# Side-chain swaps in a minibinder against a Frankia NUDIX hydrolase

The target is a NUDIX hydrolase from an unclassified Frankia, or possibly one domain of it. The site centres on a strand running from V161 to L166, flanked by a loop from R147 to P154, by W84, and by the charged E170, R173 and E176.

Target sequence: MTVSRCAGGSRRSPTSWRRPGRAGDRMVMAGRQQCERKMCGSGGASVAGQQSGDSVRLAARVVLLHTSGAVLLQLHGGPHEPHWACPGGGIEPGEDPLAAARRELLEETGRDDEPGDQLWEWRHRFFFAGEPVTQHETYFLARTASRHVPRHLPDPEDGIVLRAWLTTGEIRRLAEPVWPPDLPDLVDRLG

The 65-residue binder starts with its first strand against the target's strand and its second helix lying alongside.

Starting binder: KITLEIGFADDGKPAVESVYVTSDDEELLKEVQEIVKEGRKNDLTPTEVIKKFVKLIKKALKKEQ

Here is the predicted structure of the unmutated complex.
Amino acid sequence: MTVSRCAGGSRRSPTSWRRPGRAGDRMVMAGRQQCERKMCGSGGASVAGQQSGDSVRLAARVVLLHTSGAVLLQLHGGPHEPHWACPGGGIEPGEDPLAAARRELLEETGRDDEPGDQLWEWRHRFFFAGEPVTQHETYFLARTASRHVPRHLPDPEDGIVLRAWLTTGEIRRLAEPVWPPDLPDLVDRLG
Amino acid sequence: KITLEIGFADDGKPAVESVYVTSDDEELLKEVQEIVKEGRKNDLTPTEVIKKFVKLIKKALKKEQ
Repeated sequence: MTVSRCAGGSRRSPTSWRRPGRAGDRMVMAGRQQCERKMCGSGGASVAGQQSGDSVRLAARVVLLHTSGAVLLQLHGGPHEPHWACPGGGIEPGEDPLAAARRELLEETGRDDEPGDQLWEWRHRFFFAGEPVTQHETYFLARTASRHVPRHLPDPEDGIVLRAWLTTGEIRRLAEPVWPPDLPDLVDRLG
Repeated sequence: KITLEIGFADDGKPAVESVYVTSDDEELLKEVQEIVKEGRKNDLTPTEVIKKFVKLIKKALKKEQ
């Protein structure tokens, strides 16, 4: 269990971290993904047209933007189809998207930043265990001057295996896909 | 299982804020330390360091299967 500090000279909050075994309530994505950006208000397709039977999942995420221009991202997925995403997760019944974003940020990172403006919505489709899933994500902005992350990454059973603060330039250089794919452009427009 | 938290110091240099191992695989800890050492010695960018950690994580997950 003993772990030596690996960084030279930089002051960080080294903390003892335990990984409790927990069943996550967040979807762990695997498979092919079809991405499209869309407006608020899902379901423009009418029920009069025949629906495929996609499960629809609602999620909320926080673009946590540091004064350096870096955004906090987490690598999801197993070794086969990993992807980077902002902190966030599923919206619970009766929970509005802003409340879900606040809750998920606190749960995943231990941070209590108050999310502010809604930035965009992103709807995408992927296959989970052979079944098509449509996920509708709502994104909120939180600005910070601190990169301190009080809570270590949750159990890898939830599929989050790496966390990093990345500038938009660094995001463009990532090998694994980023959610949404145009995240660095979107963040650049925030200033 | 192994999980890494990677932050960058306010001066932009890569920093590994904490490394915790939830398995008895001490070789993974040595590999983590070597990646950090290599990143400093060769002035690797944050993305280059992340690429090395992702390779290590993928290897570690494969062994646990």

All structures and effects on binding here come from prediction, not measurement. Each trial modifies the best design so far, the template. Residues numbered above 65 belong to the target, and lower numbers to the binder unless stated otherwise.

## Trial 1: L29E+V36A

L29 and V36 sit in the first helix, and neither makes steady contact with the target. From what the model says, L29E+V36A likely has no real effect on binding. The binder shifts, but neither new side chain engages the target, which probably explains the tie. The starting design remains the template.

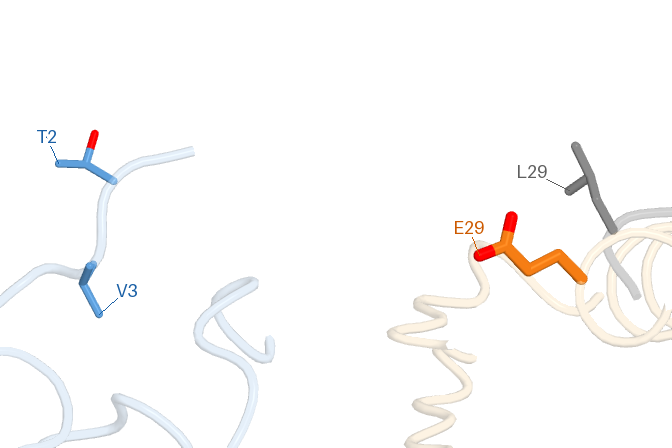
L29E near target T2 and V3, with the old side chain gray, the new one orange and target residues blue. Dashes in these pictures mark polar contacts in a single prediction; a bond that most other predictions lack is treated as absent in the text.

## Trial 2: T3F+E17D+L29E+T47V

T3, in the first strand, rests against L153, and T47, in the second helix, against R173. E17, in the second strand, and L29 have no steady partners. In this variant, the binder's predicted hold on the target is far stronger, and it becomes the template.

F3 trades L153 for P154, I160, V161 and R163, while V47 keeps R173 and adds E170. D17 and E29 make no lasting contacts, and Y20 leaves H152 as the binder resettles. An aromatic ring covering a largely nonpolar patch is an attractive explanation, but the four swaps share the credit.

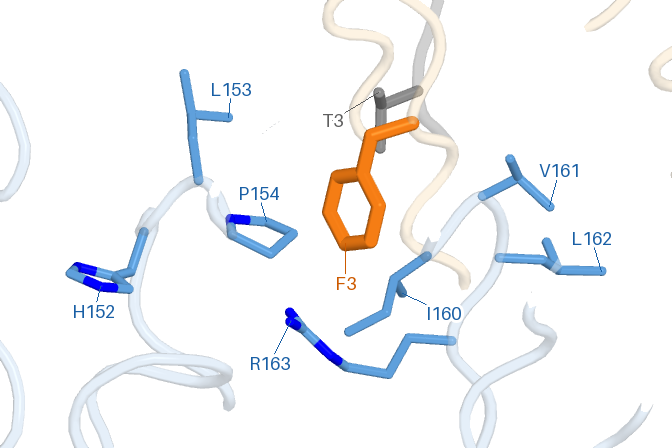
T3F beside target H152 to P154 and I160 to R163.

## Trial 3: K51Q

K51, in the second helix, only grazes R173. K51Q yields a binder predicted to be equivalent to the template, and is not kept. Glutamine stays just as peripheral, though L4 now meets L162. Removing a positive charge near an arginine might seem useful, but these two are probably too loosely associated for it to matter.

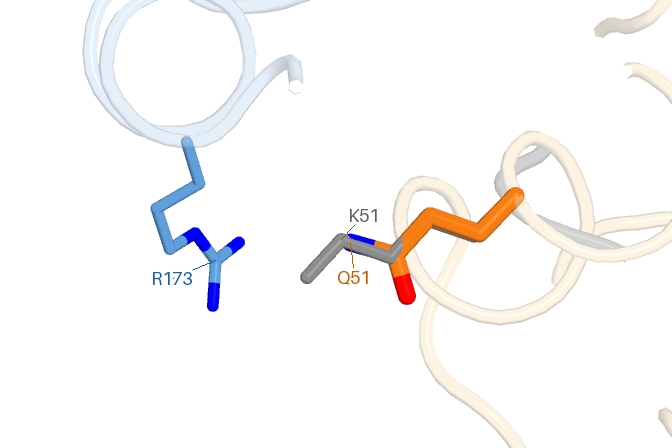
K51Q by target R173, with the old binder laid onto the new pose.

## Trial 4: F8E

F8, in the first strand, hydrogen-bonds to R147 through its backbone. With F8E, the modelled binder performs like the template, which stays. E8 lies against R147 and forms a salt bridge with it. The gain may be small because D10 already pairs with that arginine in the template, and exposed ion pairs compete with water.

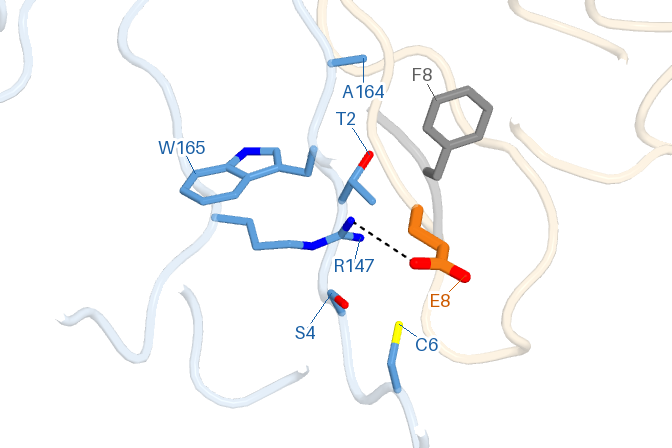
F8E with target R147, A164 and W165 among the surrounding residues.

## Trial 5: F8I+I57F+K58G+L61F

Besides position 8 and its backbone bond, this trial changes three residues of the second helix. I57 sits against V161 and L162, K58 forms a salt bridge with E176, and L61 brushes G77. The model says the combination likely diminishes binding, so it is dropped.

I8 keeps the backbone bond, but F57 retains only V161, and G58 and F61 make no steady contact. New contacts from F3 to L153 and I50 to L162 evidently do not compensate. The helix probably grips less well, and glycine may also destabilize it, though no single swap can be blamed.

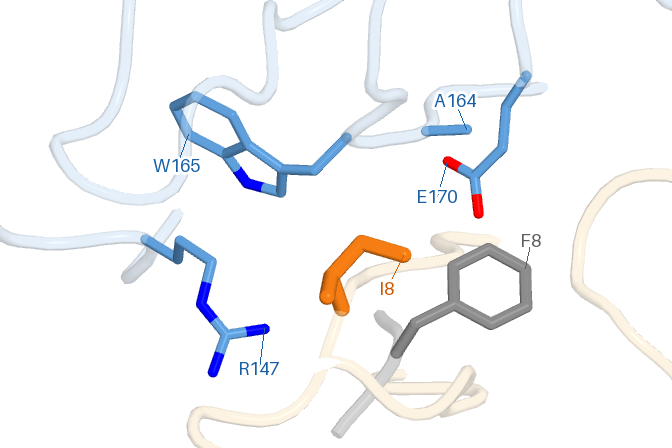
F8I with target R147, A164, W165 and E170.

## Trial 6: L4F

L4 pairs with the target's strand through backbone hydrogen bonds to V161 and R163. In the L4F variant, the predicted hold is essentially unchanged, and the template stands. F4 preserves those bonds and leans on L162, while F3 picks up L153. This position seems to contribute mainly through its backbone, with little reward for a larger side chain.

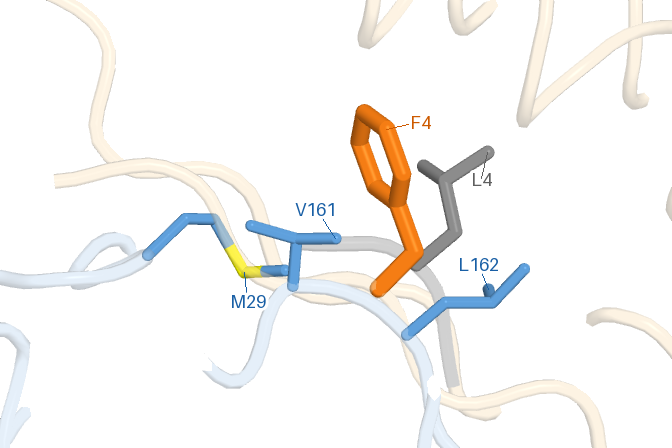
L4F beside target V161 and L162.

## Trial 7: E5D+I6V

In the first strand, E5 touches V149 and R163 and forms a salt bridge with the latter. I6 covers L162 and bonds to R163, backbone to backbone. E5D+I6V yields a binder expected to match the template, so neither swap is kept.

The shorter side chains give up V149 and L162, but the salt bridge and backbone bond survive, and L4 moves onto L162. Keeping the charge and strand pairing may be what makes the trimming tolerable.

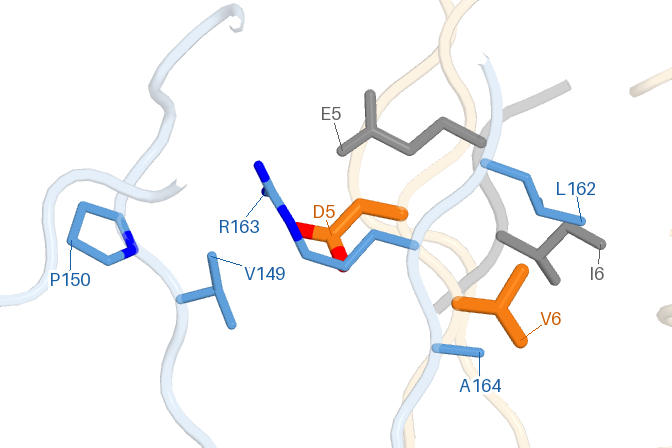
E5D+I6V with target V149, P150 and L162 to A164.

## Trial 8: L4I+K58L

L4 supplies backbone bonds to V161 and R163, and K58 the salt bridge to E176. This variant is predicted to perform like the template and is set aside. I4 keeps the bonds and touches L162, while L58 exchanges the ion pair for contact with P82. The E176 bridge therefore looks dispensable, at least when new nonpolar contacts accompany its loss.

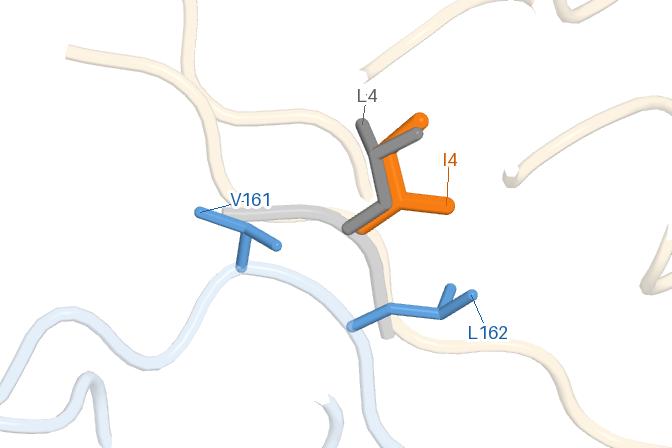
L4I beside target V161 and L162.

## Trial 9: E5I+I50S+V54I+L61A

E5 pairs with R163 and touches V149. In the second helix, I50 nestles against W84, L166 and L174, V54 skims L75, L162 and E176, and L61 brushes G77. By the model's account, these swaps likely weaken binding, and the template stays.

I5 touches P154 and R163 but cannot form a salt bridge, and S50 keeps only W84. I54 settles against L75 and E176, and A61 against P79, yet I6 loses its backbone bond to R163 and I57 loses L162. Both the lost charge and the small polar serine in a hydrophobic patch are plausible causes.

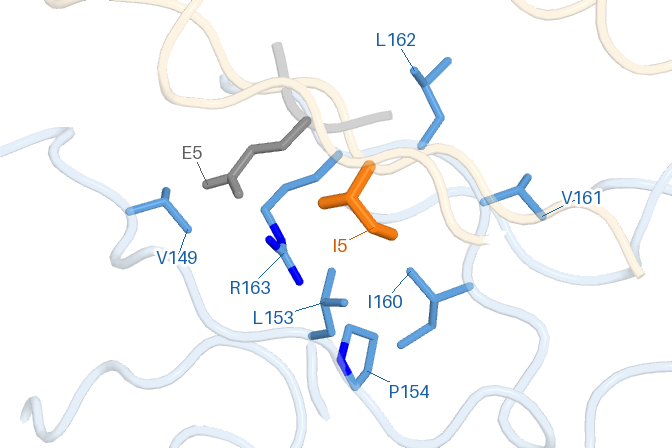
E5I with target V149, L153, P154 and I160 to R163.

## Trial 10: F8E+A9E

F8 has its backbone bond to R147, which A9, in the following loop, hardly reaches. The variant's computed hold is about the same as the template's, and it is not adopted. E8 rests on R147, this time without a salt bridge, E9 remains marginal, and I57 slips off L162. Again, extra negative charge here seems to buy nothing.

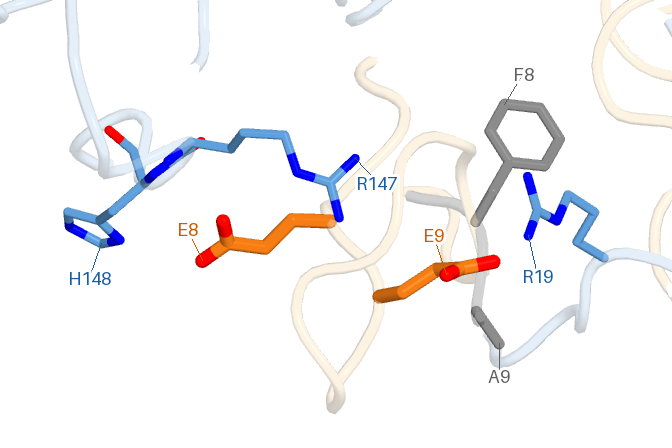
F8E+A9E near target R147 and H148, with the old binder laid onto the new pose.

## Trial 11: L4A+E5K+D10E+F53N

L4 pairs with the target's strand, E5 and D10 form salt bridges with R163 and R147, and F53, in the second helix, lies against L162. Together these swaps yield a far looser binder in the prediction, and are discarded.

The model cannot place this variant reliably, so its contacts are unknown. E5K would put a positive charge beside R163, while L4A and F53N remove hydrophobic bulk that may support both fold and interface. Any of these could contribute.

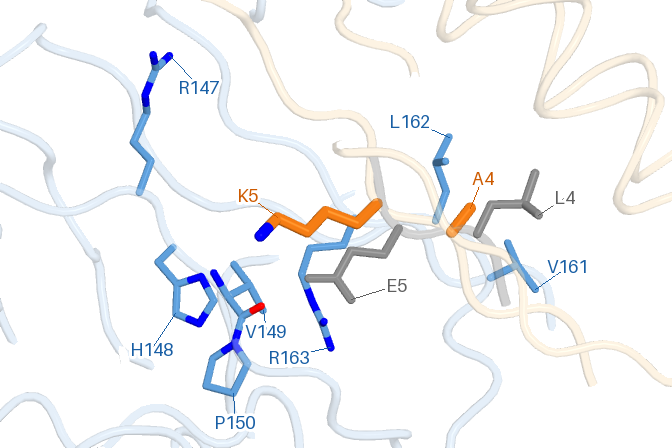
L4A+E5K near target R147 to P150 and V161 to R163, with the variant laid onto the earlier design's pose.

## Trial 12: V47A

V47 lies against E170 and R173. With V47A, the binder is predicted to underperform the template, so valine stays. Alanine keeps R173 but loses E170, and the binder shifts, bringing F3 against L153. This lone swap suggests that valine's methyl groups usefully cover the aliphatic parts of the two charged side chains.

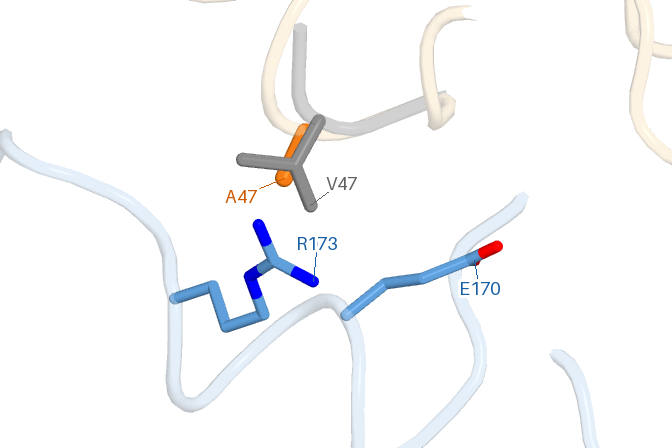
V47A with target E170 and R173.

## Trial 13: G7L

G7, in the first strand, has no steady target contact. According to the model, G7L likely enhances binding, and it joins the template. The binder adjusts, and L7 lies against R147. Leucine probably provides nonpolar surface for the arginine's long side chain, and replacing a flexible glycine may also steady the strand.

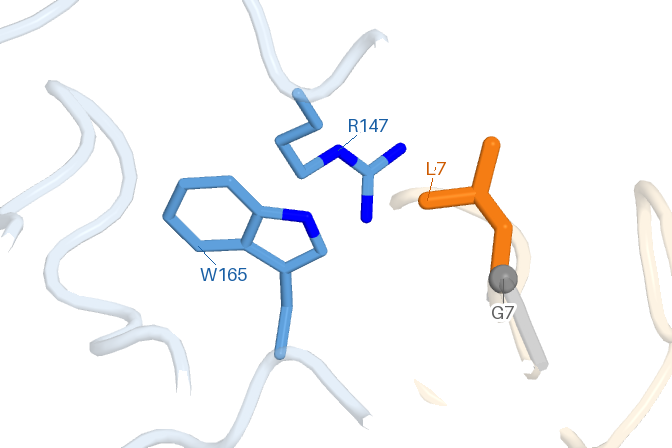
G7L with target R147 and W165.

## Trial 14: Y20D+T22Y

In the current template's second strand, Y20 rests on R151 and L153, and T22 on L153. In the Y20D+T22Y variant, the predicted hold is stronger, and both swaps are carried forward.

Y22 keeps the L153 contact, while D20 leaves that loop and just grazes the target's S4. As the binder repositions, I50 gains contact with L174. Tyrosine may cover L153 better than threonine, but the contacts do not clearly explain the gain, and neither swap is tested alone.

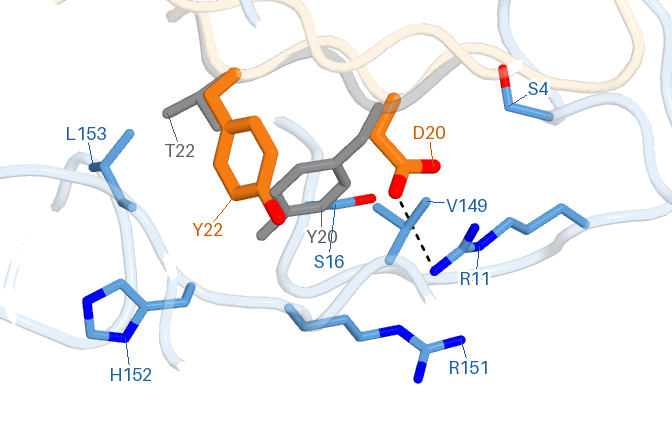
Y20D+T22Y near target S4 and R151 to L153, with the old binder laid onto the new pose.

## Trial 15: E27T+R40K

Both positions are in the first helix, where E27 has no steady partner and R40 only skirts the target's V3. E27T+R40K yields a binder predicted to be on a par with the template, and is not kept. Neither new residue engages the target, so both positions look peripheral, although D10 now also rests against R147.

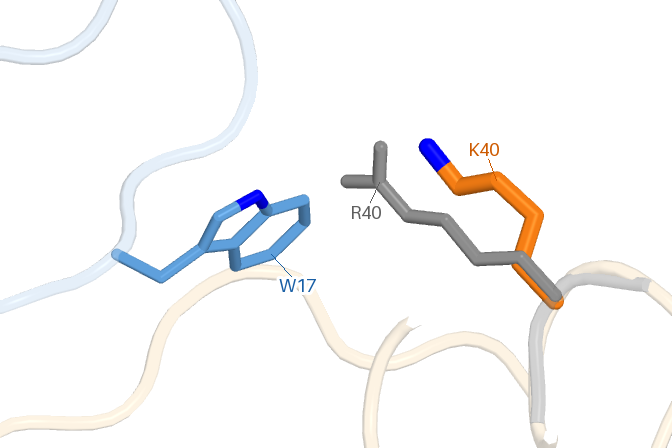
R40K near target W17, with the old binder laid onto the new pose.

## The resulting design

The best design comes from trial 14 and carries T3F+G7L+E17D+Y20D+T22Y+L29E+T47V. Its interface is modelled with confidence, and it is predicted to bind far better than the starting design.

Final binder: KIFLEILFADDGKPAVDSVDVYSDDEELEKEVQEIVKEGRKNDLTPVEVIKKFVKLIKKALKKEQ

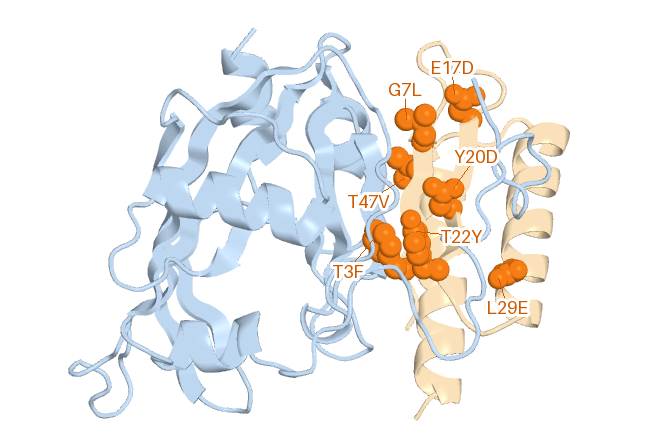
The whole final complex, with the target pale blue, the binder pale orange and side chains that differ from the start as orange spheres.

## What this target wants

The predictions favor a binder strand that pairs with V161 and R163 through the backbone at positions 4 and 6. Along it, they favor an aromatic at 3 against P154, I160 and V161, an acid at 5 facing R163, and leucine rather than glycine at 7 against R147, which also pairs with D10.

In the second helix, they favor valine at 47 against E170 and R173, and aliphatic side chains at 50, for W84, L166 and L174, and at 57, for V161 and L162. Y22 on L153, together with D20, also suits the model. Binder residues 17 to 19, 21, 33 and 36 meet the target's N-terminal segment in the final structure, though no trial isolates those contacts. Only positions 7 and 47 have a preference shown by a single swap.

The predictions give no reward for extra acids at 8 and 9 or a larger residue at 4, and they disfavor alanine at 47. On the weaker evidence of combined swaps, they also argue against removing or reversing the charge at 5, making 50 or 53 polar, and putting glycine in the second helix.